# Side-chain changes in an antibody Fv against a HEAT repeat protein

Target, a HEAT repeat domain-containing protein: MHDGGDYRRLAERTSNPDVLRRLAIGEYPFVWHAIADNPAAPTDLLAALAGRRQQVWNDNRLLRLLAAHPALTGEALDGLVDLVGDRLREGDRPYAAVLELARRPELSAERLLPLGRQPGASARLRRGITRALAERPDR

Starting antibody Fv: VH: QVQLVQSGAEVKKPGASVKVSCKASGYTFTDYAMHWVRQAPGQGLEWMGYIVPINGYTKYNEKFKGKATMTSDTSASTAYMELSSLRSDDTAVYYCARFNEKTNSGLDYWGQGTTVTVSS VL: DIVMTQSPSTLSASVGDRVTITCKASQSVSNKLAWYQQKPGKAPKLLISDASKLQSGVPSRFSGSGSGTEFTLTISSLQPDDFATYFCQQANRDTRTFGQGTKLEIK

Computed backbone of the complex, before any changes:
């Protein structure tokens, strides 16, 4: 079995990070999505996936999955914030990823609110960021 | 060119309140979070919290919840910090300081400080 | 709460000396650490952000290193203007904590 559907199913099922790294070499966005949704995906692989580009809809979904992934933490998470800001400036609309980042309690409001001021950001996105921040539990 | 100018020194009695102002110039006020930091005499720096002026979002150090209230006036490019129910151990210099996301972890410009003295 | 502990509390040194100040966090703060200089009667001045990123206008004799729980500030050749109190500050997540300070005095 050597089609992209076989690769996606393997990316969904495996708990072996070396298998995930090999599958990430391929050019199938839906395989990248399956990796980004896999709990076994290591942080460095998730960070590497963030830079992958094919078609804007697939790229935005990938960024959303990465933003929600619990293993994407620390400097890799900060890097994703910067990258999502770049994508907003380029005219991509990774709004779901921005809102997932806004739900991450480890990211400060002062880090996230500049995303709403990027040229590609809509007024609806700015309100969504504000609402997500207001819904955070106090720490 | 960035400048944060704070209101003048205050002398208050216990139980009173005080509102310190921080007027920003040389940058777009709404683009940056404003932090408040205090320094009691002979002591180190203590982070109080921040406000994001564009939407009024605030985050407080738990120690100052219910004690400090941070607000801003975007039309005047001014941040405010109000302390209620003052006690003598609230005597300190209070600083405003700007967060710039380019520094990512640091506060890049500071006001000159406002001395608040609480004595009976 | 993340506790930041600086050492030493006071450091005596001469002009030209190489000086190191350390800062230890009670738990990992990644690279989210800043260093400040404060002179008597003045506001703190940001020297270094993200553990090692030198701020514009800060002399190159200042450098920072470390990650996780241990960080150092180094002054490679101490100048008269460098006698001050130095603070580290963590910015991990949505909170900030300062170290207690290190006073750098002339020997």
């Amino acid at each position: 079995m050597h089609d992209g559907g076989d690769y996606r199913r393997l990316a969904e099922r495996t708990s072996n990070p070396d298998v995930l790294r090999r599958l990430a070499i391929g050019e199938y966005p839906f395989v990248w999505h399956a990796i980004a949704d896999n709990p076994a995906a290591p942080t460095d692989l998730l960070a590497a996936l963030a830079g992958r580009r094919q078609q804007v809809w697939n790229d935005n979904r990938l960024l959303r999955l990465l933003a929600a992934h619990p293993a994407l933490t620390g400097e890799a998470l900060d890097g994703l914030v910067d990258l999502v800001g770049d994508r907003l400036r380029e005219g991509d609309r990774p709004y779901a990823a921005v809102l997932e980042l806004a739900r991450r309690p480890e990211l400060s409001a002062e880090r996230l609110l500049p995303l709403g001021r990027q040229p590609g950001a809509s007024a609806r996105l700015r309100r969504g960021i504000t609402r997500a921040l207001a819904e955070r539990p106090d720490r | 060119q960035v400048q944060l100018v704070q209101s003048g020194a205050e002398v208050k009695k216990p139980g009173a309140s005080v509102k310190v102002s921080c007027k920003a110039s040389g940058y777009t006020f709404t683009d940056y979070a404003m932090h408040w930091v205090r320094q009691a005499p002979g002591q180190g720096l203590e982070w109080m919290g921040y406000i994001v002026p564009i939407n009024g979002y605030t985050k407080y150090n738990e120690k100052f919840k219910g004690k400090a209230t941070m607000t801003s006036d975007t039309s005047a490019s001014t941040a405010y910090m109000e302390l209620s129910s003052l006690r003598s151990d609230d005597t300190a210099v209070y600083y405003c300081a700007r967060f710039n996301e380019k520094t990512n972890s640091g506060l890049d410009y500071w006001g000159q400080g406002t001395t608040v003295t609480v004595s009976s | 709460d993340i506790v930041m502990t600086q050492s030493p509390s006071t450091l005596s040194a001469s002009v030209g000396d190489r000086v190191t100040i350390t800062c230890k966090a009670s738990q990992s703060v990644s690279n989210k650490l800043a260093w400040y200089q404060q002179k008597p009667g003045k506001a703190p001045k940001l020297l270094i952000s993200d553990a090692s990123k030198l701020q514009s206008g800060v002399p190159s004799r200042f450098s920072g290193s470390g990650s996780g729980t241990e960080f150092t500030l180094t002054i490679s050749s101490l100048q008269p203007d460098d006698f001050a109190t130095y603070f580290c500050q963590q910015a991990n997540r949505d909170t900030r904590t300062f170290g207690q300070g290190t006073k750098l005095e002339i020997k």

Numbering is sequential along each chain. Binder residues are marked VH or VL, and unmarked residues belong to the target. All structures and binding effects here were computed, and however plausible, none was measured.

The site was largely helical and rich in charge. VH covered the stretch from Ala109 to Arg117, where nonpolar Leu113 and Pro114 lay between charged residues. VL faced acidic Glu75 and Asp78 and the loop holding Glu106 and Ser108. Both chains met at Glu110. Each candidate was made from, and compared with, the best design so far, called the parent.

## 1. VH Ile54Tyr

Carrying VH Ile54Tyr, the binder was predicted to bind better than the start, and it became the parent. In CDR-H2, isoleucine had rested against Arg117. Tyrosine kept that contact and also hydrogen-bonded to Arg126, while VH Tyr57 settled against Leu113. A long ring with a polar tip probably suited the two arginines.

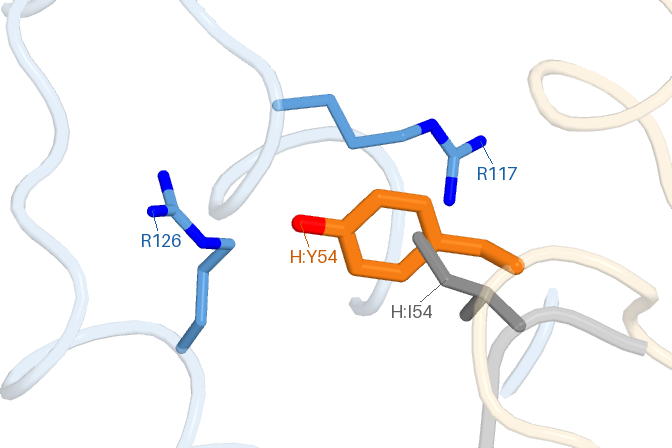
VH Ile54Tyr is shown with the old side chain gray, the new one orange, and target residues Arg117 and Arg126 blue. In every panel, a dashed line is a polar contact in that particular model; the text counts only contacts that most of the models share.

## 2. VL Arg93Ile

Grafting VL Arg93Ile onto the parent greatly loosened its predicted grip. The CDR-L3 arginine had only grazed Pro105, Glu106 and Ser108, yet the candidate could not be placed reliably. Losing a positive charge near Glu106 may have mattered, but such light contacts did not explain so large a drop.

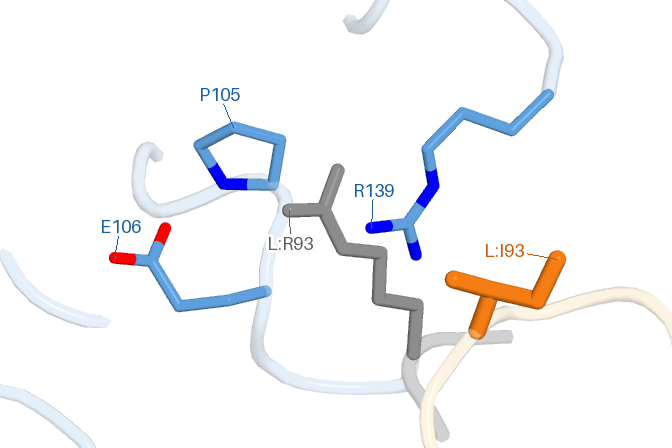
VL Arg93Ile is overlaid on the parent's pose near Pro105, Glu106 and Arg139.

## 3. VL Lys32His

When VL Lys32His was modeled, the complex was strongly destabilized. The CDR-L1 lysine had formed a salt bridge with Asp78. No dependable structure emerged for histidine, which is shorter and mostly uncharged and presumably could not sustain that pairing.

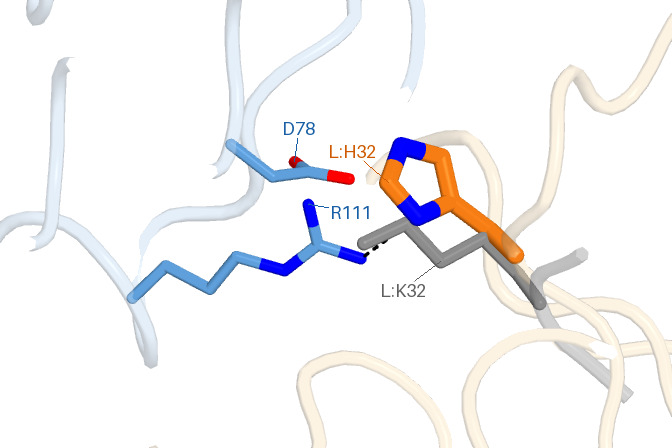
VL Lys32His is shown with Asp78 and Arg111.

## 4. VH His35Lys

The binder with VH His35Lys was predicted to fall far short of the parent. The CDR-H1 histidine had hydrogen-bonded to Glu110, whereas the candidate's binding mode was uncertain. Although lysine complements glutamate in charge, the shape and reach of the ring may have counted for more.

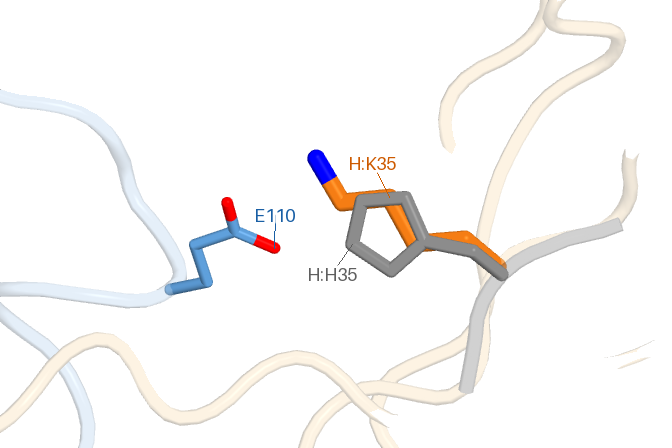
VH His35Lys is overlaid on the parent's pose beside Glu110.

## 5. VH Tyr50Trp

With VH Tyr50Trp, the binder was expected to bind much worse than the parent. The CDR-H2 tyrosine had lain against Glu110. The larger indole may have crowded this spot, though there was no trustworthy structure to confirm it.

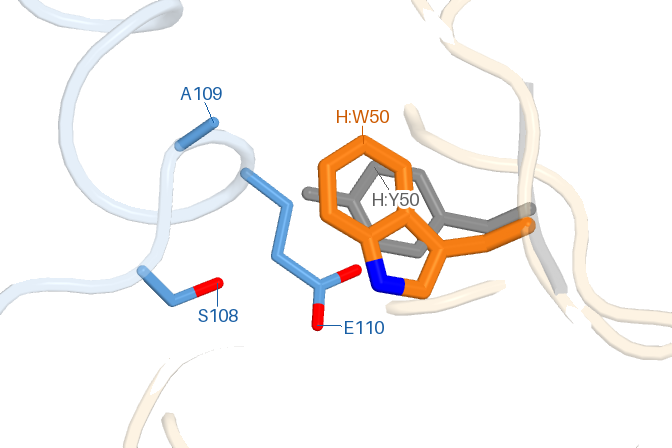
VH Tyr50Trp is shown with Ser108, Ala109 and Glu110.

## 6. VH Asn104Leu

Introducing VH Asn104Leu sharply weakened the parent's computed hold on the target. The CDR-H3 asparagine had hydrogen-bonded to Arg111, which a leucine side chain, though similar in size, cannot do. The candidate's own contacts remained unresolved.

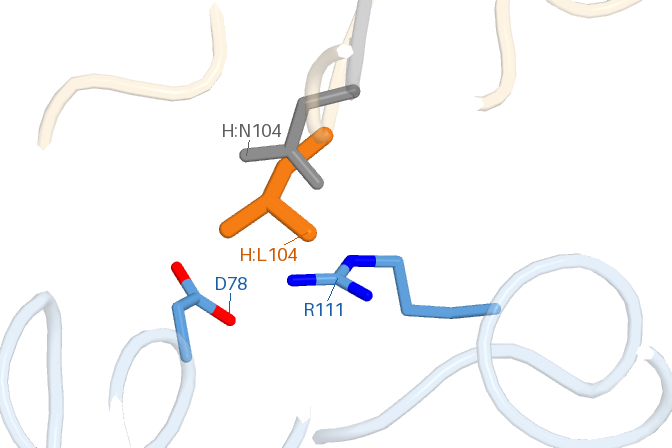
VH Asn104Leu is overlaid on the parent's pose near Asp78 and Arg111.

## 7. VL Asn31Lys

Modeling VL Asn31Lys gave a far less stable complex. The CDR-L1 asparagine had sat against Glu75 and hydrogen-bonded to it. Lysine might have offered a salt bridge, but no convincing arrangement appeared, suggesting that the short amide fitted better.

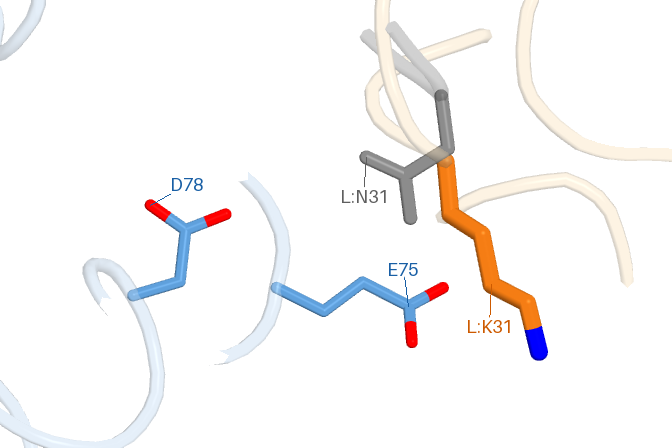
VL Asn31Lys is shown with Glu75 and Asp78.

## 8. VL Asp94Leu

The candidate with VL Asp94Leu badly underperformed the parent in predicted binding. The CDR-L3 aspartate had touched Ser108 and hydrogen-bonded to the backbone of Ala109. Leucine cannot accept that bond, which may be why the binder found no well-defined position.

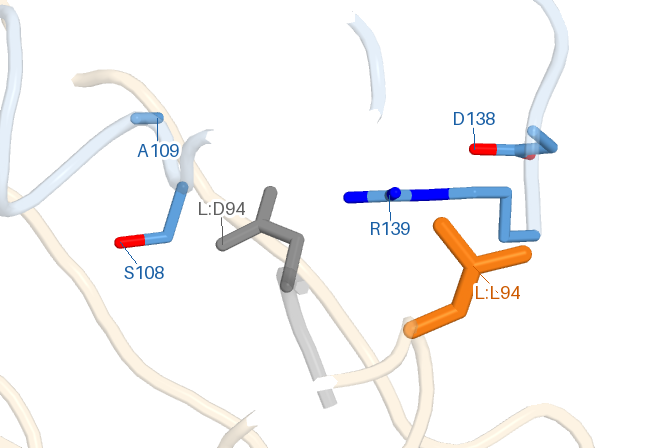
VL Asp94Leu is overlaid on the parent's pose near Ser108 and Ala109.

## 9. VH Asp31Thr

Carrying VH Asp31Thr, the binder was predicted to bind far better, and the change joined VH Ile54Tyr in the parent. The CDR-H1 aspartate had held Arg117 through a salt bridge and a backbone hydrogen bond. Threonine instead nestled against Pro114 and Arg117, while VH Tyr32 gained contact with Pro114 and VH Phe99 with Arg111. Closer packing apparently outweighed both the lost bonds and a new approach of VL Asp94 to the like-charged Glu110.

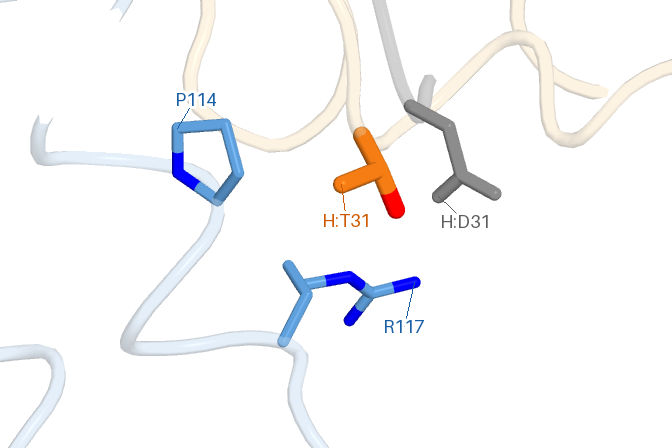
VH Asp31Thr is shown with Pro114 and Arg117.

## 10. VH Asn55Ala

Grafting VH Asn55Ala onto the parent improved its predicted grip, and this change was also carried forward. The CDR-H2 asparagine had only brushed Leu113 and Thr130, whereas alanine sat against Leu113. VH Val52 gained contact with Glu110, VH Tyr54 leaned on Arg126 again, and VL Asp94 no longer lay close to Glu110. A small methyl group probably let the loop seat better on the nonpolar leucine.

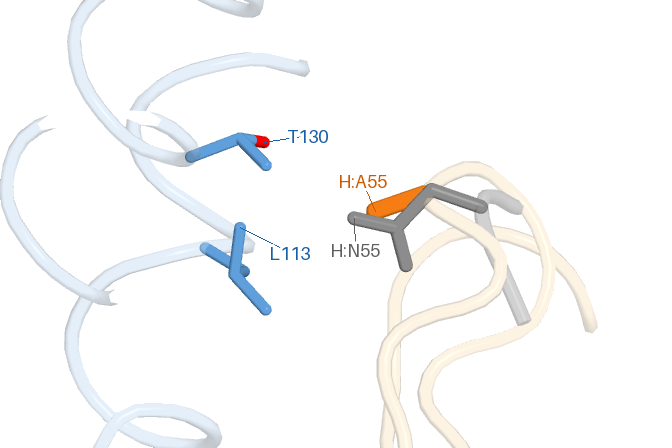
VH Asn55Ala is shown with Leu113 and Thr130.

## 11. VH Phe99Tyr

When VH Phe99Tyr was modeled, the complex was about as stable as before, and the parent was retained. Both rings met Glu110 from CDR-H3, although tyrosine lost the contact with Arg111. The added hydroxyl brought no evident benefit.

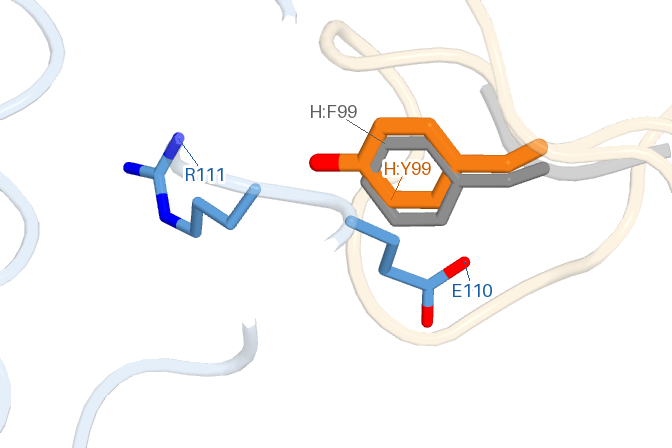
VH Phe99Tyr is shown with Glu110 and Arg111.

## 12. VH Tyr54Glu

The binder with VH Tyr54Glu was predicted to underperform the parent. Tyrosine had spanned Leu113, Arg117 and Arg126 and hydrogen-bonded to the Leu113 backbone. Glutamate reached only Arg117, forming a salt bridge. VL Asn31 also lost its hydrogen bond to Glu75, and VL Arg93 its contact with Glu106. The charge pair seemingly could not replace the ring's broad coverage.

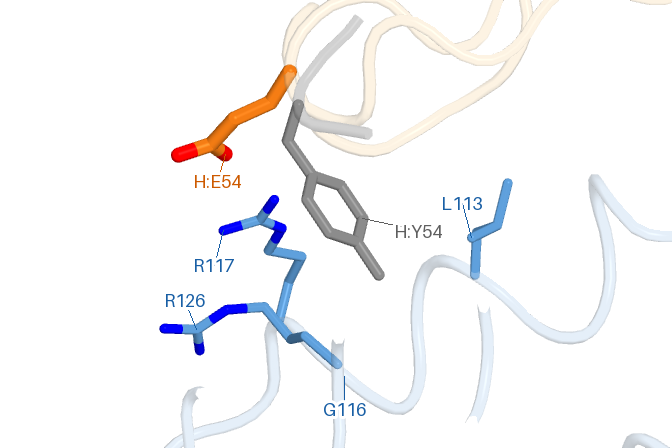
VH Tyr54Glu is shown with Leu113, Arg117 and Arg126.

## 13. VH His35Tyr

With VH His35Tyr, computed binding was far worse than the parent's. The histidine that had bonded to Glu110 was gone, and no reliable complex emerged. Tyrosine, like lysine, can donate a hydrogen bond but is longer than histidine, so both results pointed to a strict geometric requirement.

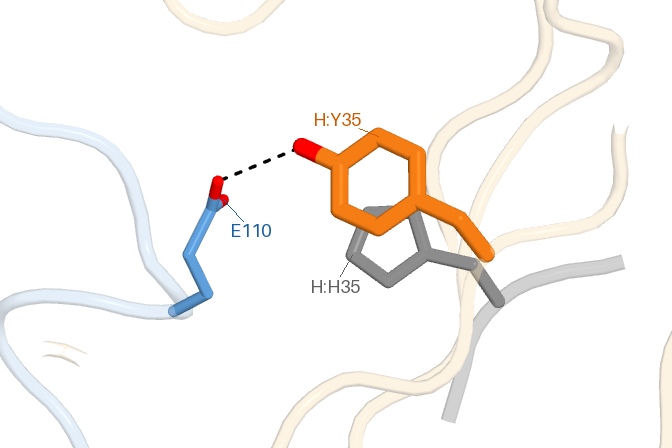
VH His35Tyr is shown with Glu110.

## 14. VH Thr31Val

Placing VH Thr31Val in the parent left its predicted grip essentially unchanged, and threonine was kept. Valine made the same contacts with Pro114 and Arg117, suggesting that the small branched shape mattered more than the hydroxyl.

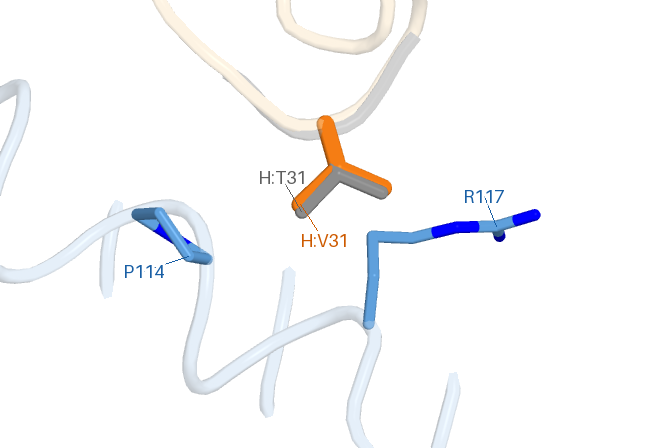
VH Thr31Val is shown with Pro114 and Arg117.

## 15. VH Val52Trp

VH Val52Trp severely destabilized the modeled complex. The CDR-H2 valine had fitted against Glu110 and Leu113. Tryptophan was probably too bulky for that space, although its placement could not be established.

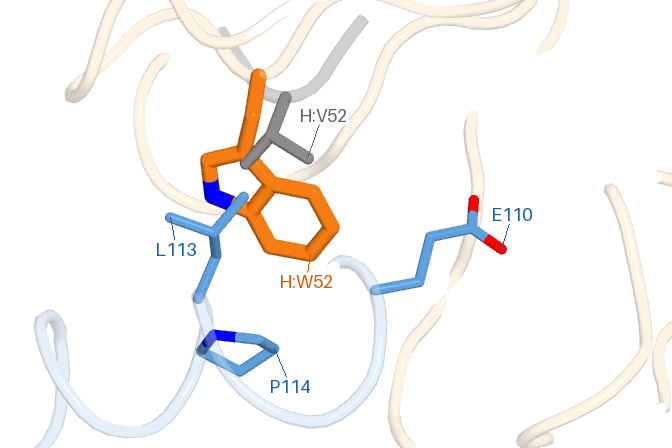
VH Val52Trp is shown with Glu110, Leu113 and Pro114.

## 16. VH Tyr54Gln

The candidate with VH Tyr54Gln trailed the parent in predicted binding. Glutamine still touched Arg117 but gave up tyrosine's contacts with Leu113 and Arg126, and VL Arg93 lost contact with Glu106. As with glutamate, a flexible polar side chain seemed a poor substitute for the ring.

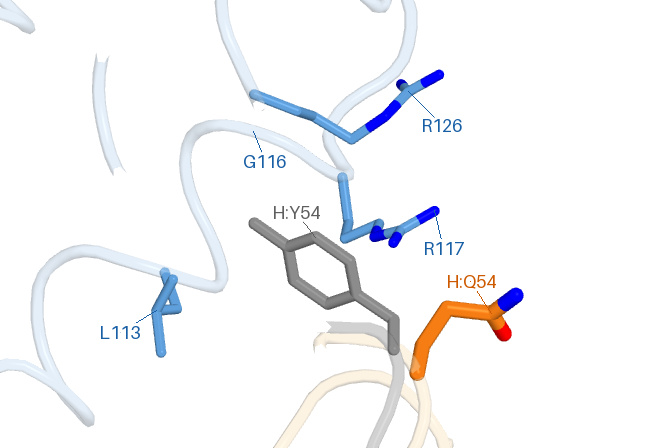
VH Tyr54Gln is shown with Leu113, Arg117 and Arg126.

## 17. VH Val52Gln

Carrying VH Val52Gln, the binder was expected to bind far worse than the parent. Glutamine kept valine's contact with Leu113 but not with Glu110. VH Ala33 also came away from Glu110, and VL Arg93 from Glu106. Together with the tryptophan result, this suggested a need for a compact nonpolar side chain.

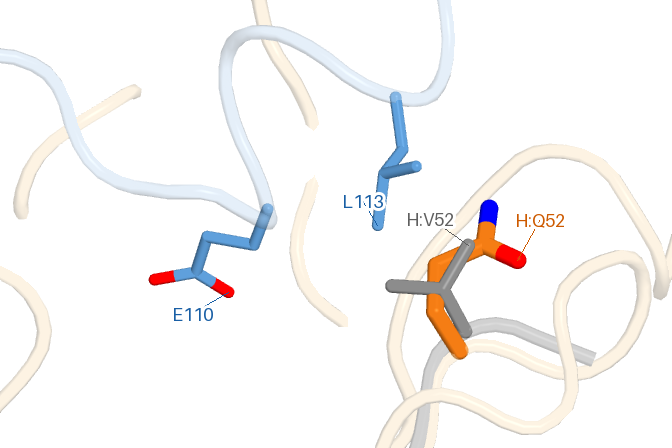
VH Val52Gln is shown with Glu110 and Leu113.

## The best design and what the target favored

The best design carried VH Asp31Thr + Ile54Tyr + Asn55Ala and was predicted to bind far better than the start.

Its sequence: VH: QVQLVQSGAEVKKPGASVKVSCKASGYTFTTYAMHWVRQAPGQGLEWMGYIVPYAGYTKYNEKFKGKATMTSDTSASTAYMELSSLRSDDTAVYYCARFNEKTNSGLDYWGQGTTVTVSS VL: DIVMTQSPSTLSASVGDRVTITCKASQSVSNKLAWYQQKPGKAPKLLISDASKLQSGVPSRFSGSGSGTEFTLTISSLQPDDFATYFCQQANRDTRTFGQGTKLEIK

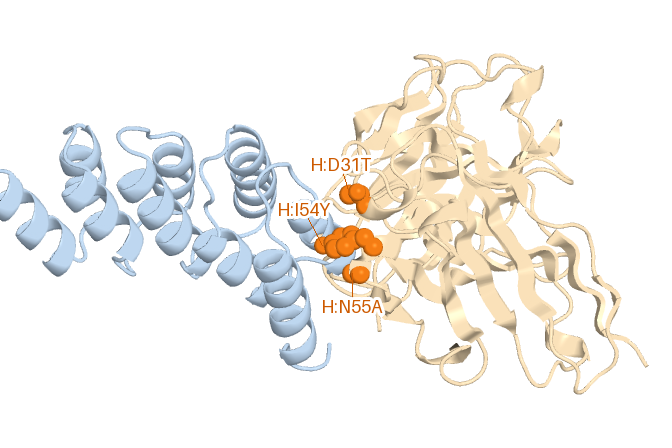
The whole final complex is shown with the target pale blue, the binder pale orange, and the side chains that differ from the start as orange spheres.

Along Leu113, Pro114 and Arg117, the predictions favored close packing over salt bridges to Arg117. That meant threonine or valine at VH 31, compact valine at VH 52, alanine at VH 55, and a tyrosine at VH 54 that reached Arg126. Around Glu110 they favored the hydrogen bond from VH His35, tyrosine at VH 50, and either phenylalanine or tyrosine at VH 99. VL Arg96 added a salt bridge there but was never varied.

Elsewhere, the predictions favored keeping the polar partners: VL Asn31 for Glu75, VL Lys32 for Asp78, and VL Arg93 and VL Asp94 for the backbones of Pro105 and Ala109. Asparagine was also preferred to leucine at VH 104, although its bond to Arg111 was absent from the final model. The changes to avoid were extra bulk or length around Glu110, nonpolar replacements for the polar partners, and lysine in place of a shorter hydrogen-bonding side chain, even opposite a glutamate.